# Side-chain replacements in an antibody Fv against RfaH

The target was the transcriptional activator RfaH from Paracoccaceae, possibly a single domain of it.

Target sequence: MRDIAKNQPLPKDWYILLCKPNQNQIAERHLARMPVEIFMPYHMVSVRVGGQFRLQRRPLFAGYFFVGGKACDMPWRRIRTTPGISQVLGSVTHGPSKVPREVVEGLVHRCDADGMLVSYQDLSVGDRIKIKSGPFAEFVSRVEKIGEDARIHALLDFMGAQRRVAVDAGHVTKLD

Starting Fv, numbered sequentially along each chain: VH: QVQLQQSGTELKKPGASVKISCKATGYTFTDYYMEWIKQRPGHGLEWIGEIDLENRRTNYNENFKGKATFTANTSSNTVYMQLSSLTSEDSAVYYCARADMSDIIDYWGQGTLVTVSA VL: DIVMTQSQKFMSTSVGDRVSVTCKASQNVGHQVAWYQEKPGQSPKTLIYSATKRLSGVPDRFTGSASGTDFTLTITNVQSEDLAEYFCQQDDSSELTFGGGTKLEIK

Every structure and every effect on binding described here came from computational prediction, and none was measured.

Step 1. The replacements were heavy-chain S102->T + light-chain K53->I + light-chain S94->F. The old residues only grazed the target: S102 at P35 and P75, K53 at C72 and D73, and S94 at R77 and T81. The variant was predicted to bind about as well as the starting design, which remained the incumbent. T102 settled against both target prolines, the backbones of light-chain F94 and S93 hydrogen-bonded to target R77, and I53 made no lasting contact. Meanwhile, heavy-chain E35 lost its salt bridge to R77, and light-chain N28 and Q32 lost hydrogen bonds to the target backbone. Gains and losses may have canceled.

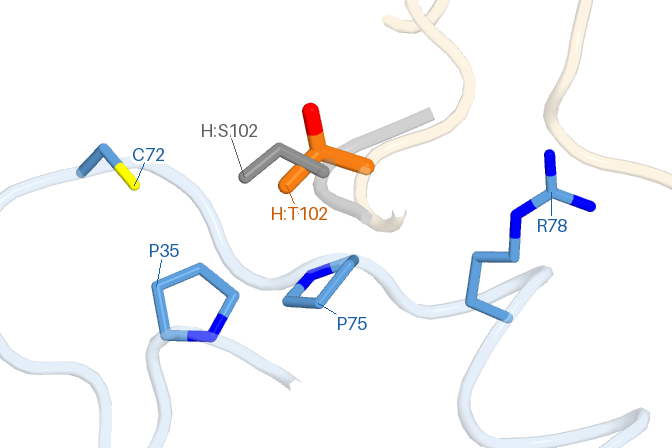
Heavy-chain S102->T near target P35, C72, P75 and R78, with the old side chain gray, the new one orange and target residues blue. In every panel, a dashed line is a polar contact in that particular model; only those that persist from model to model count as bonds in the text.

Step 2. Heavy-chain Y33->H changed a CDR-H1 tyrosine that lay against target R78. The replacement was computed to be strongly unfavorable and was dropped. Histidine still touched R78 and even hydrogen-bonded to it, but heavy-chain M101 lost contact with target R33. The larger tyrosine ring probably gave the arginine a better surface to rest on and may have supported neighboring side chains, roles that an added hydrogen bond could not fill.

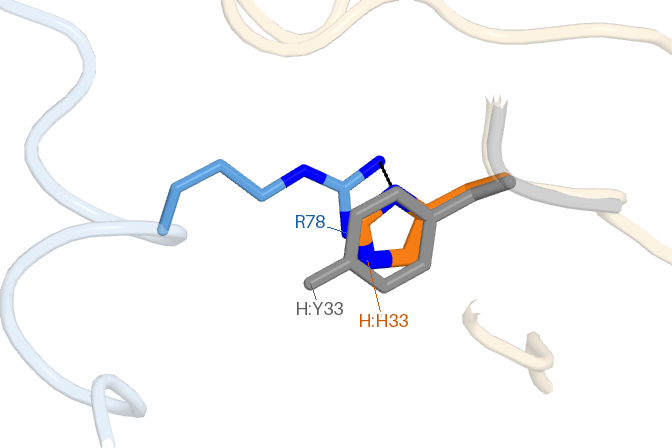
Heavy-chain Y33->H beside target R78.

Step 3. Heavy-chain Y33->Q + E50->R + R57->H altered the tyrosine against target R78, a glutamate salt-bridged to target R77 and R78, and an arginine that touched target P83 and hydrogen-bonded to the backbone of T81. The variant was less likely to bind, by the model, and the incumbent stayed. Q33 hydrogen-bonded to R78 and H57 kept only the P83 contact. R50 hydrogen-bonded to T81 but put positive charge beside both target arginines. R78 lost its salt bridges to heavy-chain E35 and D103 and gained one to heavy-chain D52. Charge repulsion was a plausible cause, though its share could not be separated out.

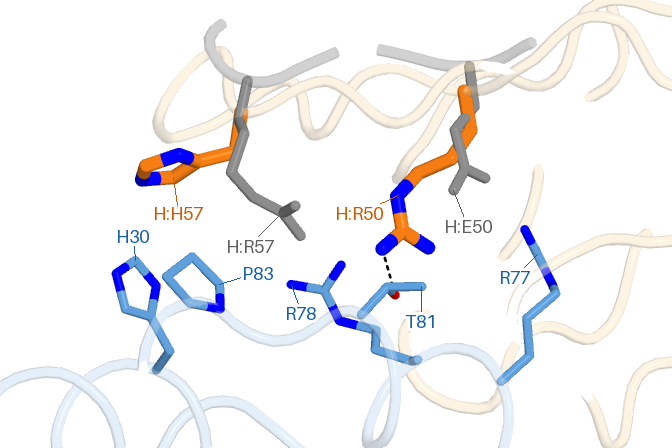
Heavy-chain E50->R and R57->H with target H30, R77, R78, T81 and P83.

Step 4. Heavy-chain Y33->K + S102->K replaced the ring against target R78 and the CDR-H3 serine that brushed target P35 and P75. The pair was predicted to destabilize the complex severely and was discarded. The model could not place the antibody reliably, so no new contacts could be read. Extra positive charge near an arginine-rich surface may have compounded the loss of the tyrosine.

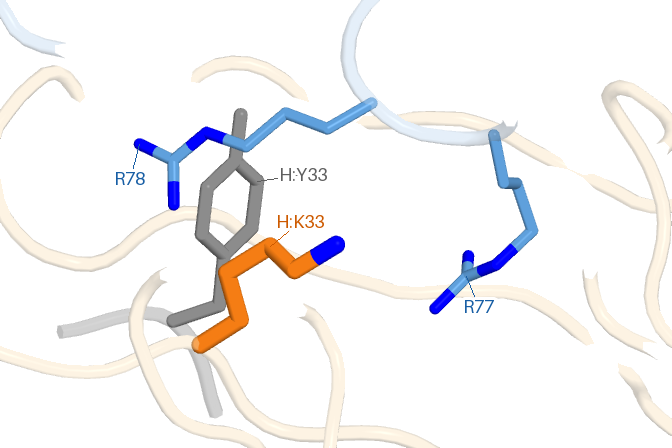
Heavy-chain Y33->K with target R77 and R78.

Step 5. In heavy-chain Y33->D + D52->E, the tyrosine contacting target R78 became acidic, and the aspartate salt-bridged to target R33 grew by a methylene group. Predicted binding was far worse, leaving the incumbent in place. No dependable binding geometry emerged. Although both new residues complemented arginine in charge, that apparently could not make up for a missing ring, an altered reach at position 52, or both.

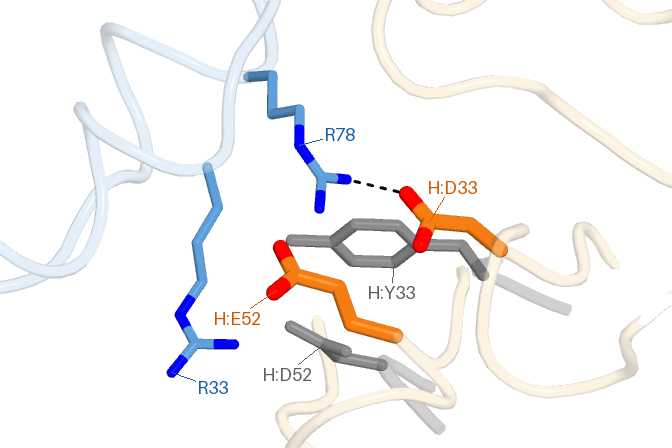
Heavy-chain Y33->D and D52->E with target R33 and R78.

Step 6. Heavy-chain R57->S shortened the CDR-H2 residue that reached target P83 and the backbone of T81. It was computed to be unfavorable and was not kept. Serine had no persistent contact with the target, probably because it was too short to span the gap. Even against this basic surface, a positive side chain could evidently be useful where it met uncharged partners.

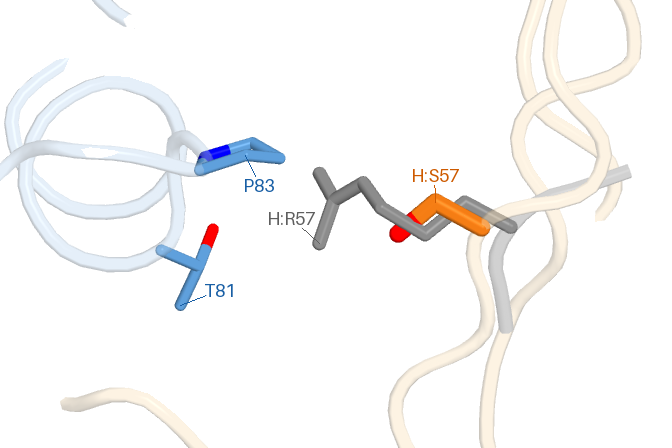
Heavy-chain R57->S with target T81 and P83.

Step 7. Heavy-chain Y33->P + D52->L put nonpolar residues in place of the tyrosine on target R78 and the aspartate paired with target R33. The variant was much less likely to bind, by the model, and was set aside. Its position on the target was too uncertain to interpret. Proline offers no aromatic face and can distort a loop, while leucine cannot form a salt bridge, so either could have been responsible.

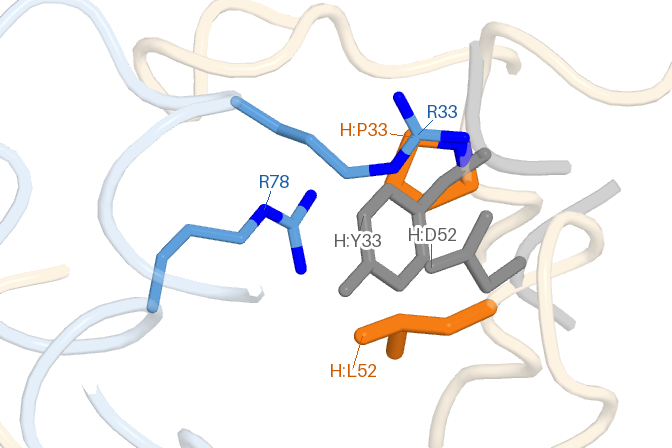
Heavy-chain Y33->P and D52->L with target R33 and R78.

Step 8. This step combined heavy-chain N55->D + heavy-chain D103->S + light-chain S50->Y. N55 had lightly touched target H30 and R33, D103 had formed salt bridges with target R77 and R78, and S50 had lacked a regular partner. The combination was predicted to bind better and became the incumbent. D55 hydrogen-bonded to H30, S103 hydrogen-bonded to R77 while still touching R78, and Y50 lay against target D73. Light-chain D91 also gained a salt bridge to R77. That substitute pairing may have made the heavy-chain aspartate dispensable while the other replacements widened the interface, but no single one could be credited.

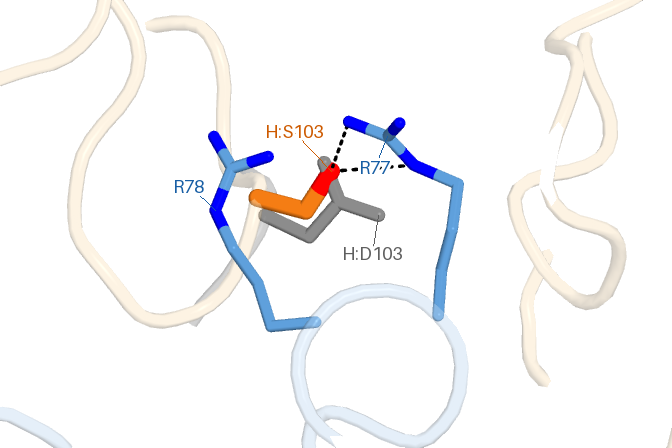
Heavy-chain D103->S with target R77 and R78.

Step 9. Heavy-chain T30->N + R57->H + S103->W changed a threonine at the fringe of target R33, the arginine reaching target T81 and P83, and the serine contacting target R77 and R78. The model predicted worse binding, so the step 8 design was retained. N30 remained marginal, and H57 touched P83 without the T81 hydrogen bond. W103 lay against target P75 instead of the arginines, and heavy-chain S102 gained contact with target P35. The added nonpolar contacts probably did not repay the lost polar ones.

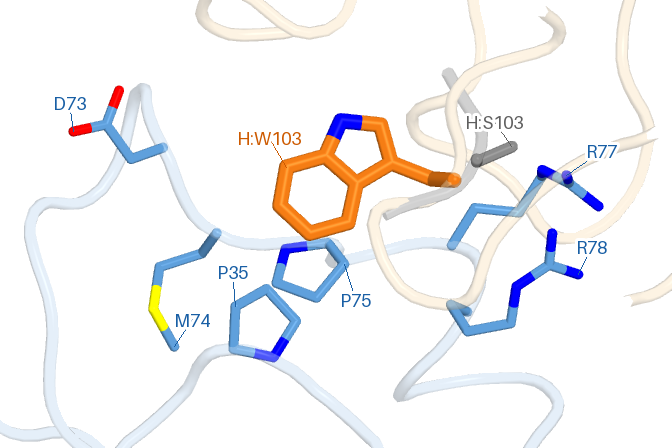
Heavy-chain S103->W with target P35, D73, M74, P75, R77 and R78.

Step 10. Heavy-chain Y33->I + light-chain Y50->N exchanged the tyrosines resting on target R78 and D73, respectively. This was predicted to destabilize the complex and was not carried forward. I33 still touched R78, while N50 traded the D73 contact for a hydrogen bond to the backbone of target C72. Broad rings may have suited these sites better than smaller side chains, although the cost could not be divided between them.

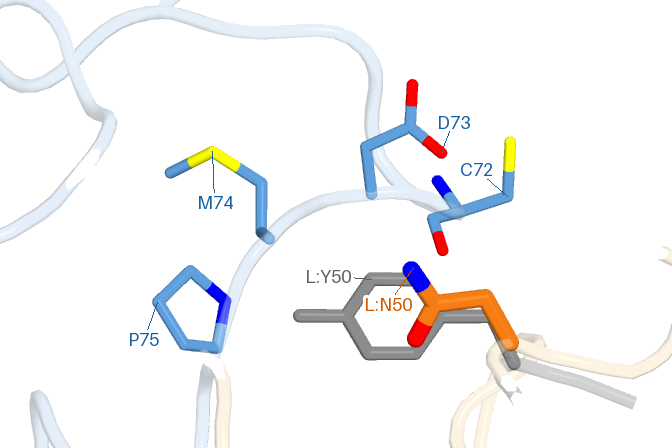
Light-chain Y50->N with target C72, D73, M74 and P75.

Step 11. Heavy-chain N59->F enlarged a residue that had only skimmed target T81. The replacement was computed to be about neutral, and the incumbent stood. Phenylalanine made fuller contact with T81, but covering this small polar residue apparently offered little.

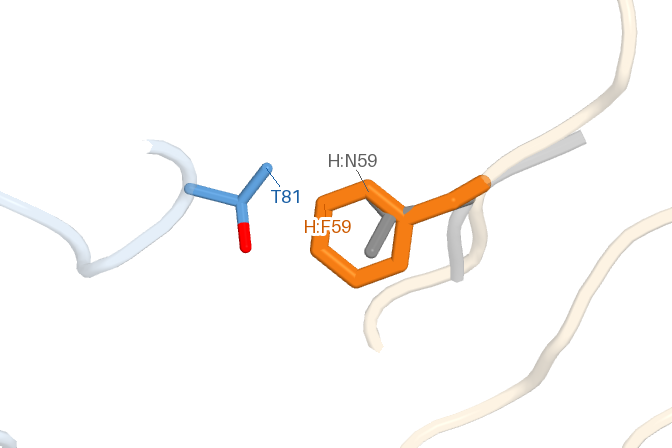
Heavy-chain N59->F beside target T81.

Step 12. Light-chain D92->Y replaced a CDR-L3 aspartate that held target R80 through a salt bridge and a backbone hydrogen bond. The change was predicted to stabilize the complex, making this variant the incumbent. Tyrosine kept the backbone bond, hydrogen-bonded to R80 through its side chain, and nestled against target W76, R80 and P96. Burying a ring among these residues while preserving polar contact probably outweighed the salt bridge, whose value can be modest when exposed to water.

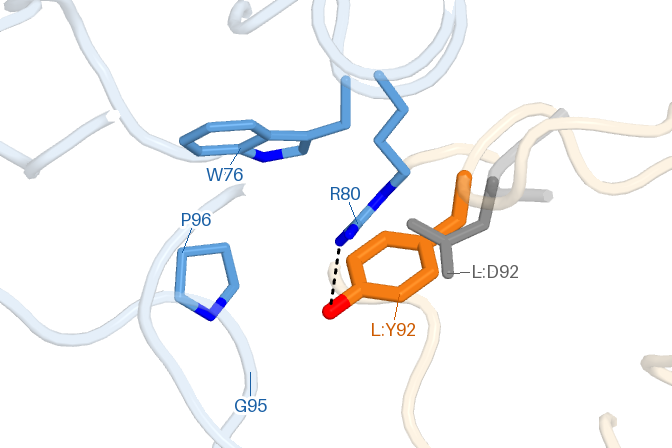
Light-chain D92->Y with target W76, R80, G95 and P96.

Step 13. Light-chain Q32->N + L96->M altered a glutamine that touched target W76 and hydrogen-bonded to the backbone of target M74, along with a leucine against target R77. The pair was more likely to bind, by the model, and took over as the incumbent. N32 kept the M74 bond but left W76, and M96 still contacted R77. The backbones of light-chain D91 and Y92 gained hydrogen bonds to the backbone of R77. A shorter amide and a more flexible methionine may together have let CDR-L3 sit closer.

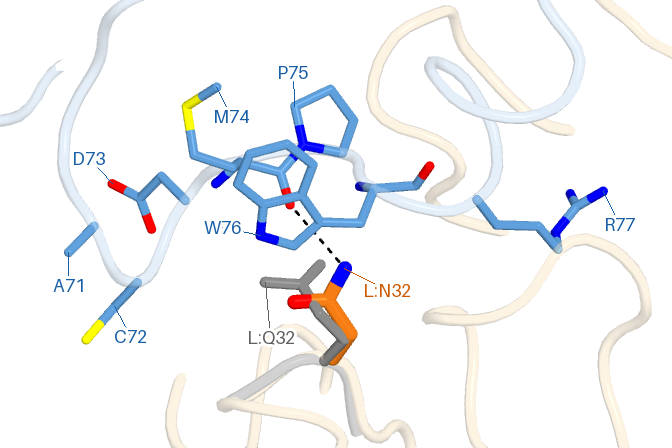
Light-chain Q32->N with target A71, C72, D73, M74, P75, W76 and R77.

Step 14. Heavy-chain E54->W + N59->H changed a glutamate salt-bridged to target R33 and the asparagine at the edge of target T81. Predicted binding was essentially unchanged, and the incumbent was kept. W54 spread across target R29, H30 and R33, and H59 rested against T81. The wider contact may have just offset the lost salt bridge.

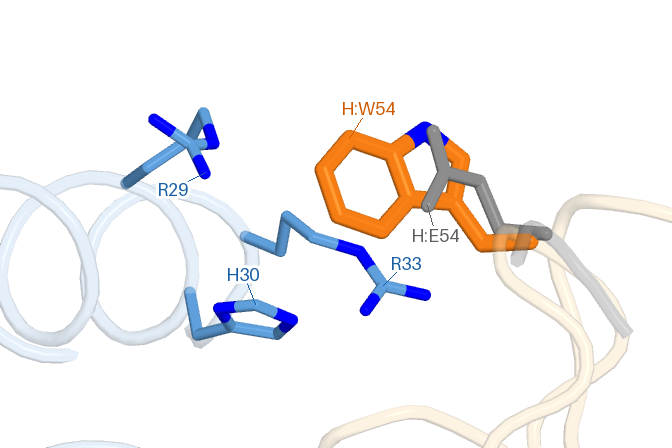
Heavy-chain E54->W with target R29, H30 and R33.

The best design was the one from step 13, carrying heavy-chain N55->D + D103->S and light-chain Q32->N + S50->Y + D92->Y + L96->M. It was predicted to bind far better than the starting Fv, with a confidently modeled interface.

Final Fv: VH: QVQLQQSGTELKKPGASVKISCKATGYTFTDYYMEWIKQRPGHGLEWIGEIDLEDRRTNYNENFKGKATFTANTSSNTVYMQLSSLTSEDSAVYYCARADMSSIIDYWGQGTLVTVSA VL: DIVMTQSQKFMSTSVGDRVSVTCKASQNVGHNVAWYQEKPGQSPKTLIYYATKRLSGVPDRFTGSASGTDFTLTITNVQSEDLAEYFCQQDYSSEMTFGGGTKLEIK

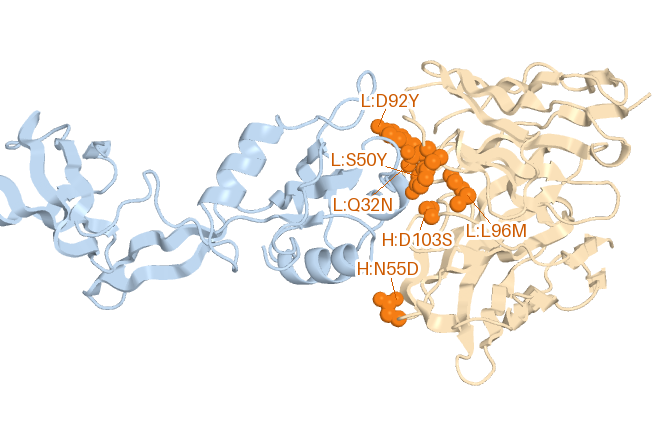
The whole final complex, with the target pale blue, the Fv pale orange and side chains that differ from the start shown as orange spheres.

Overall, the predictions favored a binder that met the target's helical arginines with both acidic and aromatic side chains. Target R77 and R78 were held by the carboxylates of heavy-chain E35 and E50, helped by a small polar residue at heavy-chain 103. Heavy-chain Y33 covered R78, while light-chain D91 and M96 engaged R77. Target R33 paired with heavy-chain D52 and E54 and touched heavy-chain M101. The clearest single predicted gain was tyrosine at light-chain 92, against target W76, R80 and P96. Heavy-chain 57 favored the reach of arginine toward target P83. Light-chain Y50 beside target D73 and the short amide of light-chain N32 at the target M74 backbone also belonged to the favored design, though neither was tested alone.

The main thing to avoid, by these predictions, was replacing heavy-chain Y33, since every variant lacking it fared worse. Shortening heavy-chain R57 was also unfavorable. Positive charge near target R77 and R78 and bulk at heavy-chain 103 were suspect, on evidence from combined replacements only, and rings at heavy-chain 59 brought no clear predicted benefit.